A phenylalanine on an open strand edge marks the binding site of this target, a dehydratase from Kurthia. The binder is a 66-residue minibinder. All structures and binding effects described here are predicted by computation, and none has been measured.

Target sequence: MMVGDTFSAKRIFTRGDVFAFSNITGDFGLLHTMPDSRGRVRVHSLLIASIATKIGGDLNFFSETLDHTFMKAVYTGDEVTCKITITSVTSLDNSFHVEMALIFKNAENETVATGNGSGFIPKNIS

Starting binder: SDLDPDVRLEPNDEDNTVTLSIRLRAKDGGDGVSPEERAKVFNEVAAAAELAYPPTIDGFRARNER

The two are predicted to dock like this:
């Protein structure tokens, strides 16, 4: 684990995914339930952020701080890529303390969200 | 819990963004709090924020995207 390491994942969100997230959260707002003329609904911002949760799980990342800034709408059928870059690493006895930057982009290479995080990755998994 | 979570939602009308921040601060300096306890508390706070804030985040941005 070193500064500059990158991790990425991508996802296309379906109307089924949005409906499932609405059932989990209780957010049945018209943005997420009333399709546009092309049959699309807006994807919940926190559902978009969940791509980073998958990456964190793959790394066994134990969060200390996290922020997400949401800036552009995503609709069902859009592909979103989350890229995480390690910006700080401190080696501890049994873990790394890491800081990271997150960028979420659509297929047009536009930034839809950004974020920062800090936390711990255990050494004894690898 | 010996942790003091801080959750903030900060809309910015000038750039039409919304920031959700979750930070865990140790009470009284925090030296006795394990990484496992931090992660447990973080997950509980994040789950609560995921239930409480989605309508506010997306509703704010939708109003300002006219």
């Amino acid at each position: 684990m070193m500064v500059g390491d990158t991790f990425s994942a991508k996802r296309i969100f379906t109307r089924g995914d949005v409906f499932a997230f609405s059932n989990i959260t209780g957010d049945f707002g018209l943005l997420h339930t009333m399709p546009d003329s092309r049959g699309r609904v807006r994807v919940h911002s926190l559902l978009i952020a969940s791509i980073a949760t998958k990456i964190g799980g793959d790394l066994n990342f134990f969060s200390e701080t996290l922020d997400h800034t949401f800036m552009k709408a995503v609709y069902t059928g859009d592909e979103v890529t989350c890229k995480i870059t390690i910006t700080s690493v401190t080696s501890l006895d049994n873990s790394f303390h890491v800081e990271m930057a997150l960028i979420f982009k659509n297929a047009e290479n536009e930034t839809v969200a950004t974020g920062n995080g800090s936390g711990f990755i255990p050494k004894n998994i690898s | 819990s010996d942790l003091d979570p801080d959750v903030r939602l900060e809309p910015n009308d000038e750039d039409n963004t919304v920031t959700l921040s979750i930070r865990l601060r140790a009470k009284d300096g925090g030296d006795g709090v394990s990484p496992e306890e931090r992660a447990k508390v973080f997950n509980e706070v994040a789950a609560a924020a995921e239930l409480a804030y989605p309508p506010t985040i997306d509703g704010f941005r939708a109003r300002n995207e006219r």

The binder's second strand runs along that edge, with its Val18, Leu20, Ile22 and Leu24 forming backbone hydrogen bonds to target Phe70, His68, Leu66 and Glu64, respectively. Its helix stretches from target Phe62 to a polar patch around target Asp27, His32 and Arg42. Each trial mutates the running best, initially this design, and only improvements are carried forward.

Problem. Is p.Ile22Val a predicted upgrade over the running best for binding?

Solution. No, it is a predicted downgrade. Binder Ile22 pairs with target Leu66 through the backbone, and the valine variant cannot be placed reliably. Valine offers the same backbone groups, so the missing side-chain carbon may matter for supporting the strand.

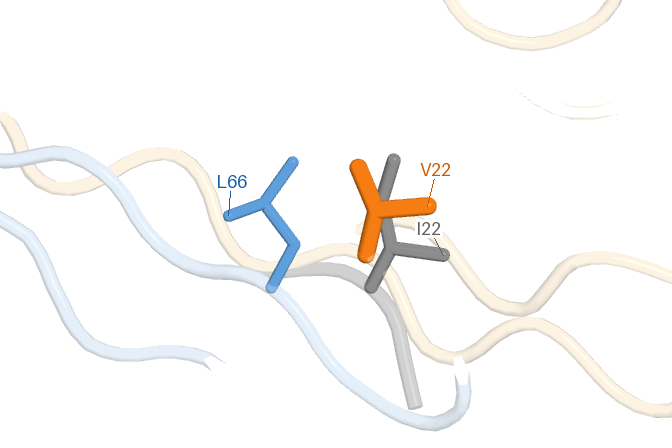
The p.Ile22Val mutation beside target Leu66, with the old side chain gray, the new one orange and target residues blue. In every panel, a dashed line is a polar contact in that particular model; only those that persist from model to model count as bonds in the text.

Problem. Does p.Leu20Thr leave predicted binding unchanged?

Solution. No, predicted binding goes down. Leu20, on the binder's strand, rests against target Leu46 while its backbone bonds to target His68. With threonine the docking becomes uncertain, plausibly because a short, partly polar side chain covers that hydrophobic spot poorly.

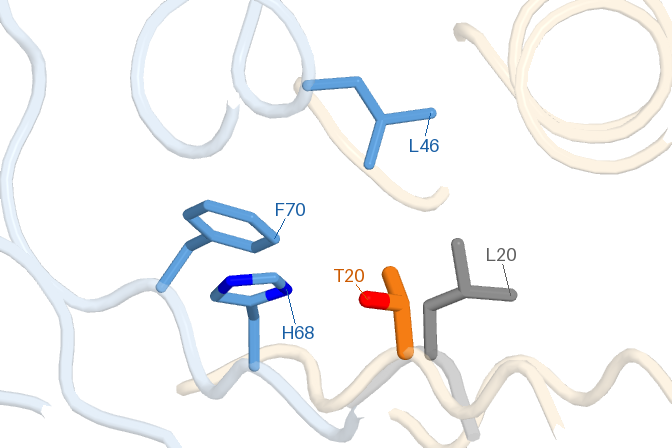
The p.Leu20Thr mutation with target Leu46, His68 and Phe70.

Problem. Is modelled binding tighter or looser after p.Val18Leu?

Solution. Looser, in the model. Binder Val18 holds the strand pairing at target Phe70, and no dependable complex emerges with leucine. Leucine is larger and less inclined to form strands, and either property could be responsible.

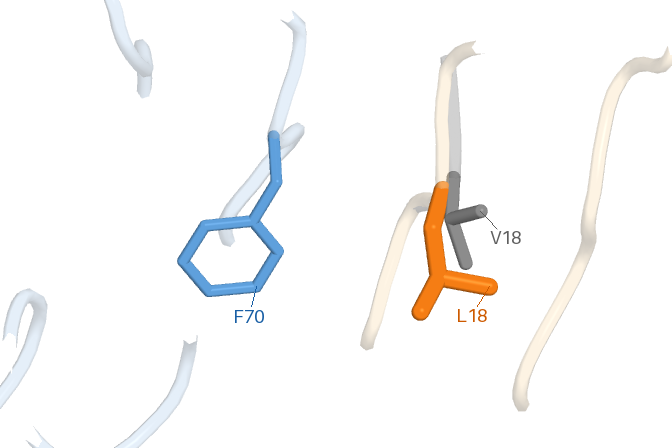
The p.Val18Leu mutation next to target Phe70.

Problem. Could p.Ser21Leu cost the binder some of its predicted grip on the target?

Solution. Yes, the predicted grip loosens. Ser21, on the binder's strand, only grazes target Leu66 and Asp67. The leucine variant has no trustworthy placement, and such light original contacts do not explain the loss.

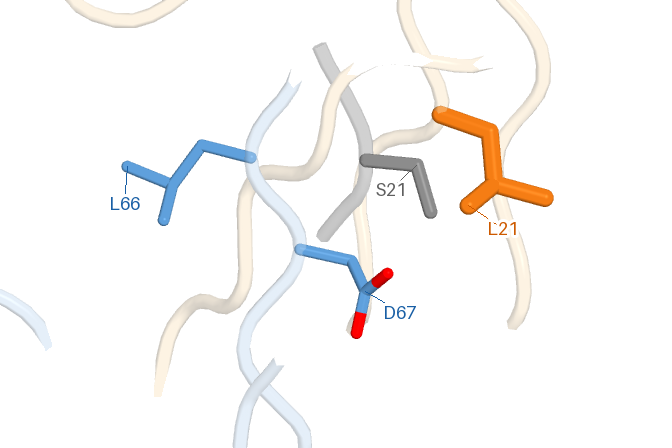
The p.Ser21Leu variant laid onto the earlier design's pose, near target Leu66 and Asp67.

Problem. Does p.Val18Lys upgrade the computed binding of the running best?

Solution. No, it computes as a downgrade. The backbone bond to target Phe70 can no longer be assessed, because the binder's position is uncertain. Leucine and lysine both fare worse here, suggesting trouble with length or lost beta-branching more than with charge alone.

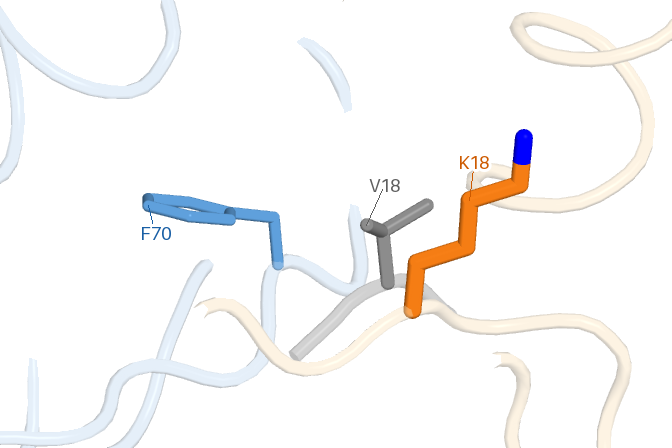
The p.Val18Lys mutation next to target Phe70.

Problem. Is binding expected to stay unchanged with p.Phe42Tyr?

Solution. Yes, it is predicted to be about the same. Phe42, on the binder's helix, lies against target Ser63, whereas tyrosine meets target Ala49 and Leu66 and hydrogen-bonds to His68. Binder Ala46 gains contact with target Phe21 and Leu46, and binder Ala47 with target Thr25, but binder Ile57 loses target Leu46. The gains and losses may cancel, and phenylalanine stays.

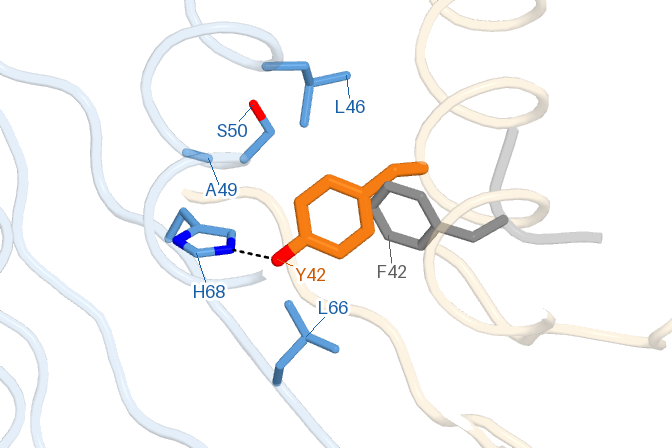
The p.Phe42Tyr mutation, with the old binder laid onto the new pose, among target Leu46, Ala49, Ser50, Leu66 and His68.

Problem. Tighter or looser predicted binding after p.Leu20Ser?

Solution. Looser, by prediction. The binder has no well-defined position once serine replaces the leucine that touched target Leu46. As with threonine, the result suggests that this strand position needs hydrophobic bulk as well as its backbone bond.

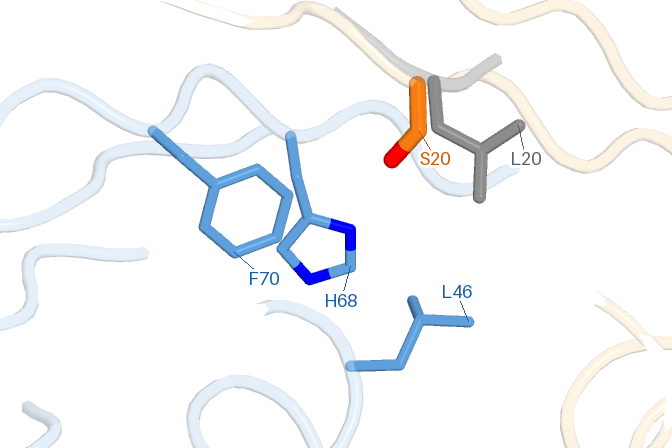
The p.Leu20Ser mutation with target Leu46, His68 and Phe70.

Problem. Could p.Asp58Ser weaken the binder's modelled grip?

Solution. Yes, the modelled grip loosens. Asp58, on the binder's helix, hydrogen-bonds to target His32 and Ser45, including the Ser45 backbone, and fits against target His32 and His44. Serine leaves the docking unresolved. The carboxylate's network is probably worth more than any relief from repulsion by nearby target Asp27.

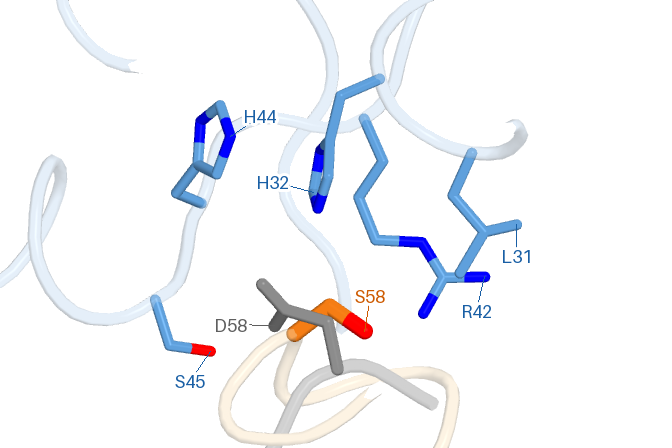
The p.Asp58Ser mutation among target Leu31, His32, Arg42, His44 and Ser45.

Problem. Is p.Arg38Val an upgrade for predicted binding?

Solution. No, the prediction is a downgrade. Binder Arg38 only brushes target Ser63, Glu64 and Phe120, and the variant cannot be positioned with confidence. The contacts explain little, although valine's low helix propensity could unsettle this helical stretch.

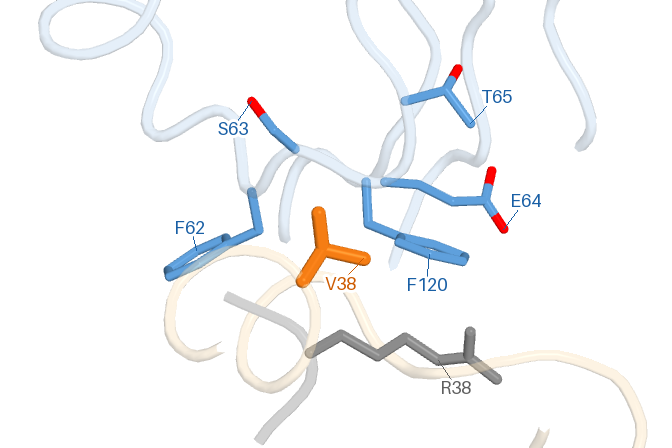
The p.Arg38Val variant laid onto the earlier design's pose, near target Ser63, Glu64 and Phe120.

Problem. Does p.Leu51Ser leave computed binding where it was?

Solution. Yes, computed binding is essentially unchanged. Either side chain at this helix position only skims target Thr25, so the leucine seems to contribute little. Binder Glu50 comes near the similarly charged target Asp27, with no evident net cost. The mutation is not kept.

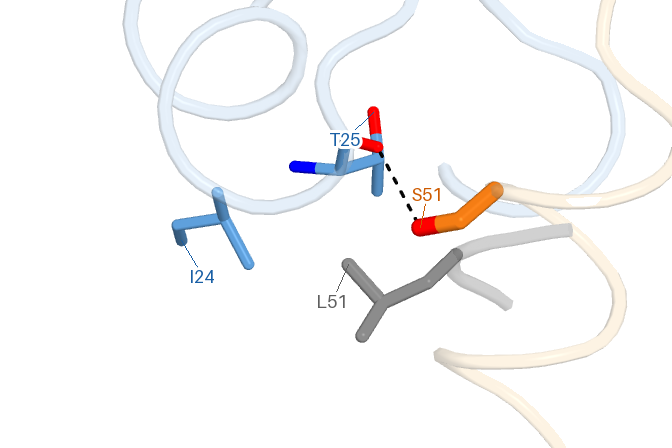
The p.Leu51Ser mutation beside target Ile24 and Thr25.

Problem. Is binding expected to be tighter or looser after p.Gly59Leu?

Solution. Looser is the expectation. Gly59, in the binder's helix, makes glancing contact with target Leu31, and no reliable arrangement is found with leucine. A hydrophobic neighbour might seem inviting, but there may be no room for a large side chain.

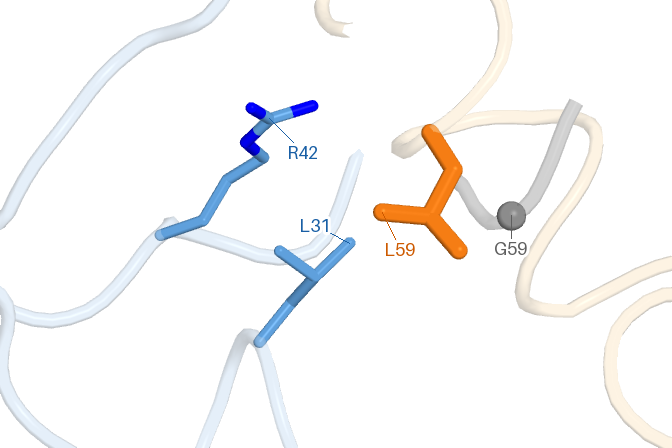
The p.Gly59Leu mutation near target Leu31 and Arg42.

Problem. Could p.Ile22Phe cost the binder some of its computed hold?

Solution. Yes, the computed hold slackens. Isoleucine pairs with the backbone of target Leu66, while phenylalanine leaves the complex ill defined. With smaller valine and larger phenylalanine both doing worse, this strand position appears to need a close fit in size and shape.

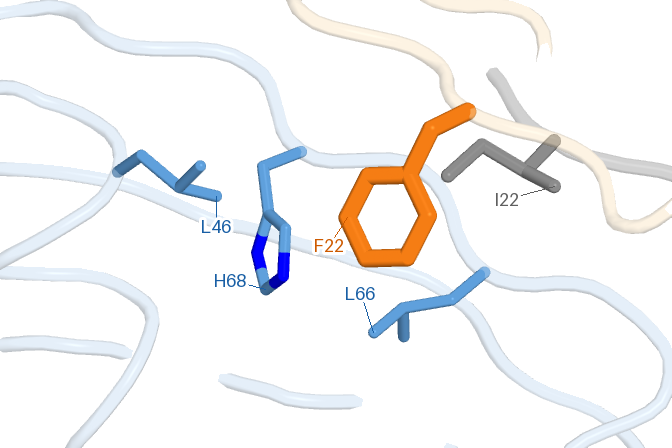
The p.Ile22Phe mutation with target Leu46, Leu66 and His68.

Problem. Is p.Pro54Ser a predicted upgrade over the running best?

Solution. Yes, it is a predicted upgrade and becomes the running best. Pro54, in the binder's helix, leans on target Asp27 and Leu46. Serine gives up Leu46 but stays against Asp27 and hydrogen-bonds to it, while binder Glu36 gains contact with target Phe62. Proline cannot donate a hydrogen bond, so supplying a partner for the carboxylate is a likely benefit. Removing proline may also ease the helix.

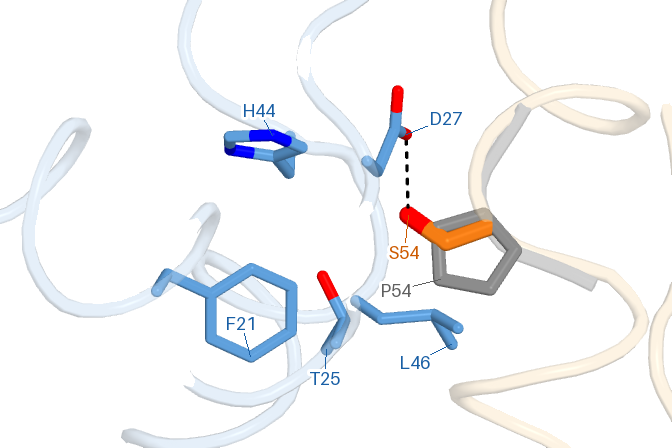
The p.Pro54Ser mutation among target Phe21, Thr25, Asp27, His44 and Leu46.

Problem. Does p.Leu24Val leave modelled binding unchanged?

Solution. No, modelled binding goes up, and the running best is now p.Leu24Val/p.Pro54Ser. The backbone bond to target Glu64 persists, and binder Arg38 now settles against that same glutamate. Valine gains no contact of its own, so its preference for strands may help by steadying this end of the pairing.

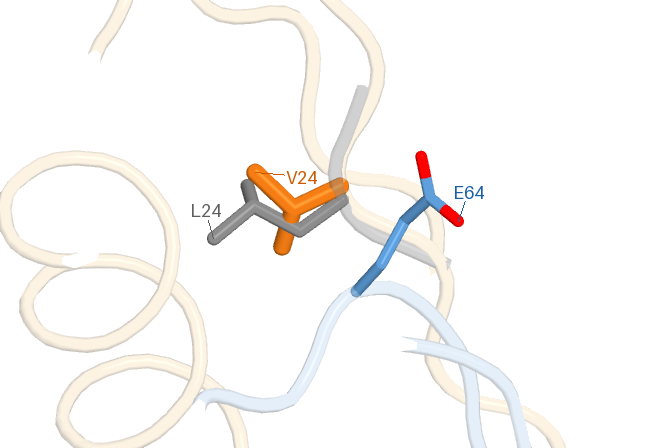
The p.Leu24Val mutation beside target Glu64.

Problem. Tighter or looser computed binding after p.Ile57Tyr?

Solution. Far looser, by computation. Ile57, on the binder's helix, nestles against target Leu46 and Phe70, and the tyrosine variant has no credible placement. A big ring with a polar tip probably cannot fit the hydrophobic space that isoleucine fills.

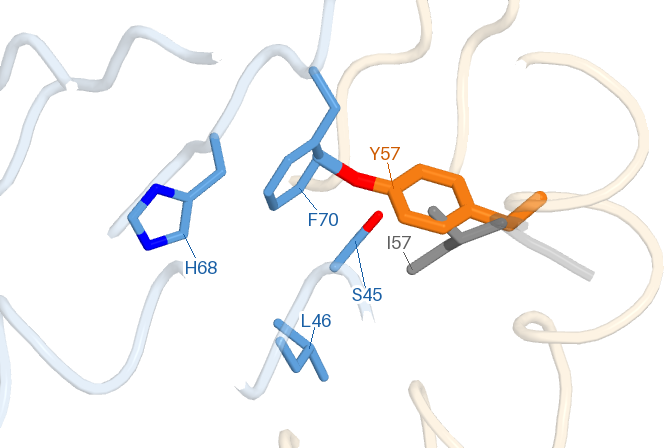
The p.Ile57Tyr mutation among target Ser45, Leu46, His68 and Phe70.

Problem. Could p.Arg61Leu cost the binder some of its predicted grip?

Solution. No, the predicted grip tightens, and the mutation joins the running best. Arg61, on the binder's helix, lies along target Phe70, Met71 and Lys72 and bonds to the Met71 backbone, but its positive charge sits near target Arg42. Leucine retains only the Phe70 contact, while binder Asp58 regains packing with target His44. Removing repulsion while still covering the aromatic ring seems to outweigh the lost contacts.

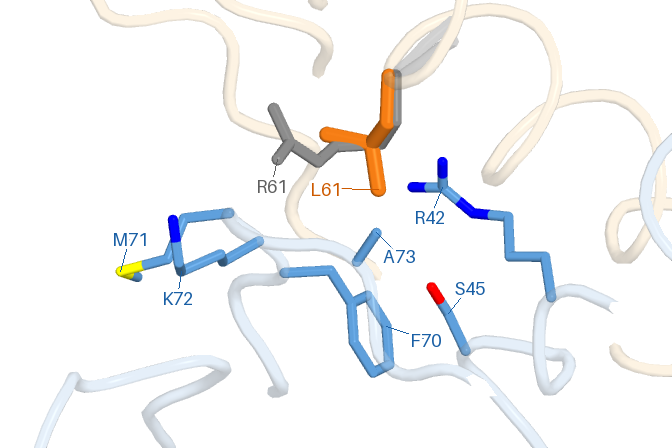
The p.Arg61Leu mutation with target Arg42, Phe70, Met71 and Lys72.

Problem. Is p.Pro55Ala an upgrade for modelled binding?

Solution. No, it is a sideways move in the model, and proline stays. Pro55, in the binder's helix, presses on target Asp27. Alanine frees a backbone amide and hydrogen-bonds to that aspartate, but binder Asp58 loses its packing with target His44, which may offset the gain.

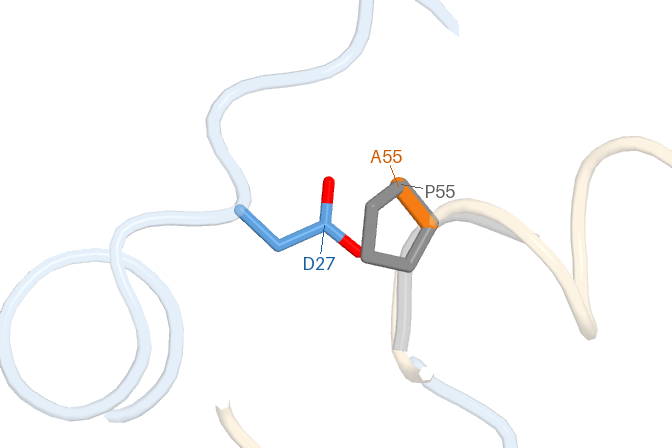
The p.Pro55Ala mutation beside target Asp27.

Problem. Does p.Val18Ala leave predicted binding unchanged?

Solution. Yes, predicted binding is about the same, so valine is retained. Alanine preserves the backbone bond to target Phe70, and binder Leu20 recovers contact with target Leu46. Since alanine is tolerated where leucine and lysine are not, compactness seems more important than beta-branching, although those two were tested on the starting design.

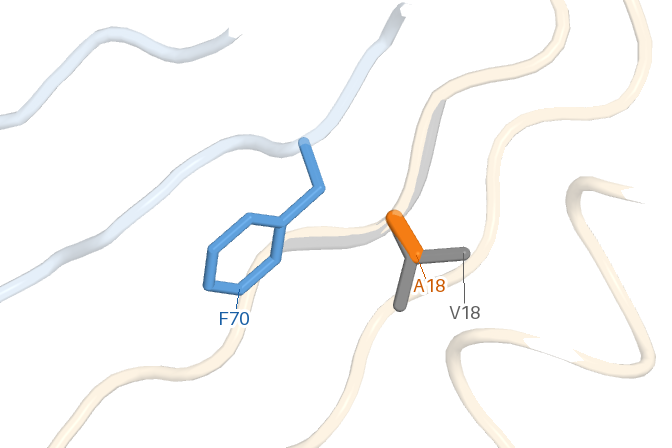
The p.Val18Ala mutation next to target Phe70.

The best design overall is p.Leu24Val/p.Pro54Ser/p.Arg61Leu. It is predicted to bind far better than the starting binder, and its interface is modelled with confidence.

Final binder: SDLDPDVRLEPNDEDNTVTLSIRVRAKDGGDGVSPEERAKVFNEVAAAAELAYSPTIDGFLARNER

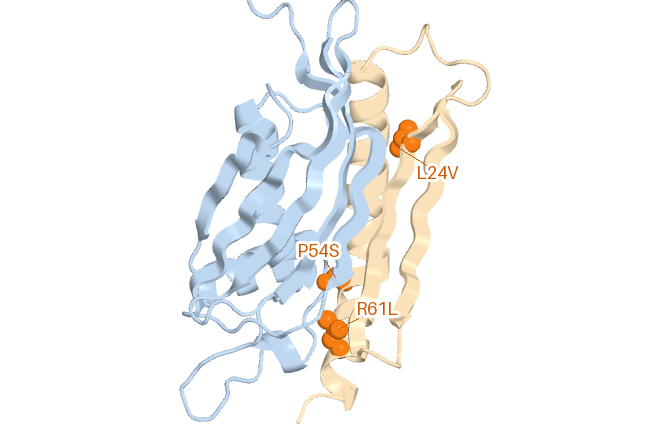
The whole final complex, with the target pale blue, the binder pale orange and the side chains that differ from the start as orange spheres.

The predictions favor a binder that pairs a strand with the target's edge from Glu64 to Phe70. Although the pairing uses the backbone, side chains matter: the binder does best with compact valine or alanine at 18, hydrophobic leucine at 20, isoleucine at 22 and valine at 24. In the final model, binder Thr19 also hydrogen-bonds to target Thr69, and binder Arg23 forms a salt bridge with target Asp67, though neither position was varied.

Along the binder's helix, the predictions favor chemistry that matches each patch. Binder Ile57 and Leu61 give target Phe70 aliphatic cover, binder Ser54 offers target Asp27 a hydrogen bond, and binder Asp58 engages target His32, Ser45 and Arg42. There is some latitude elsewhere on the binder, with phenylalanine or tyrosine at 42, leucine or serine at 51 and proline or alanine at 55.

The predictions argue against long side chains at binder position 18, small polar ones at 20, a change of size at 22, leucine at 21 or 59, and valine at 38. They also disfavor removing the binder's carboxylate at 58, placing a positive charge at 61 beside target Arg42 and, most strongly, putting a bulky tyrosine at 57 against target Leu46 and Phe70.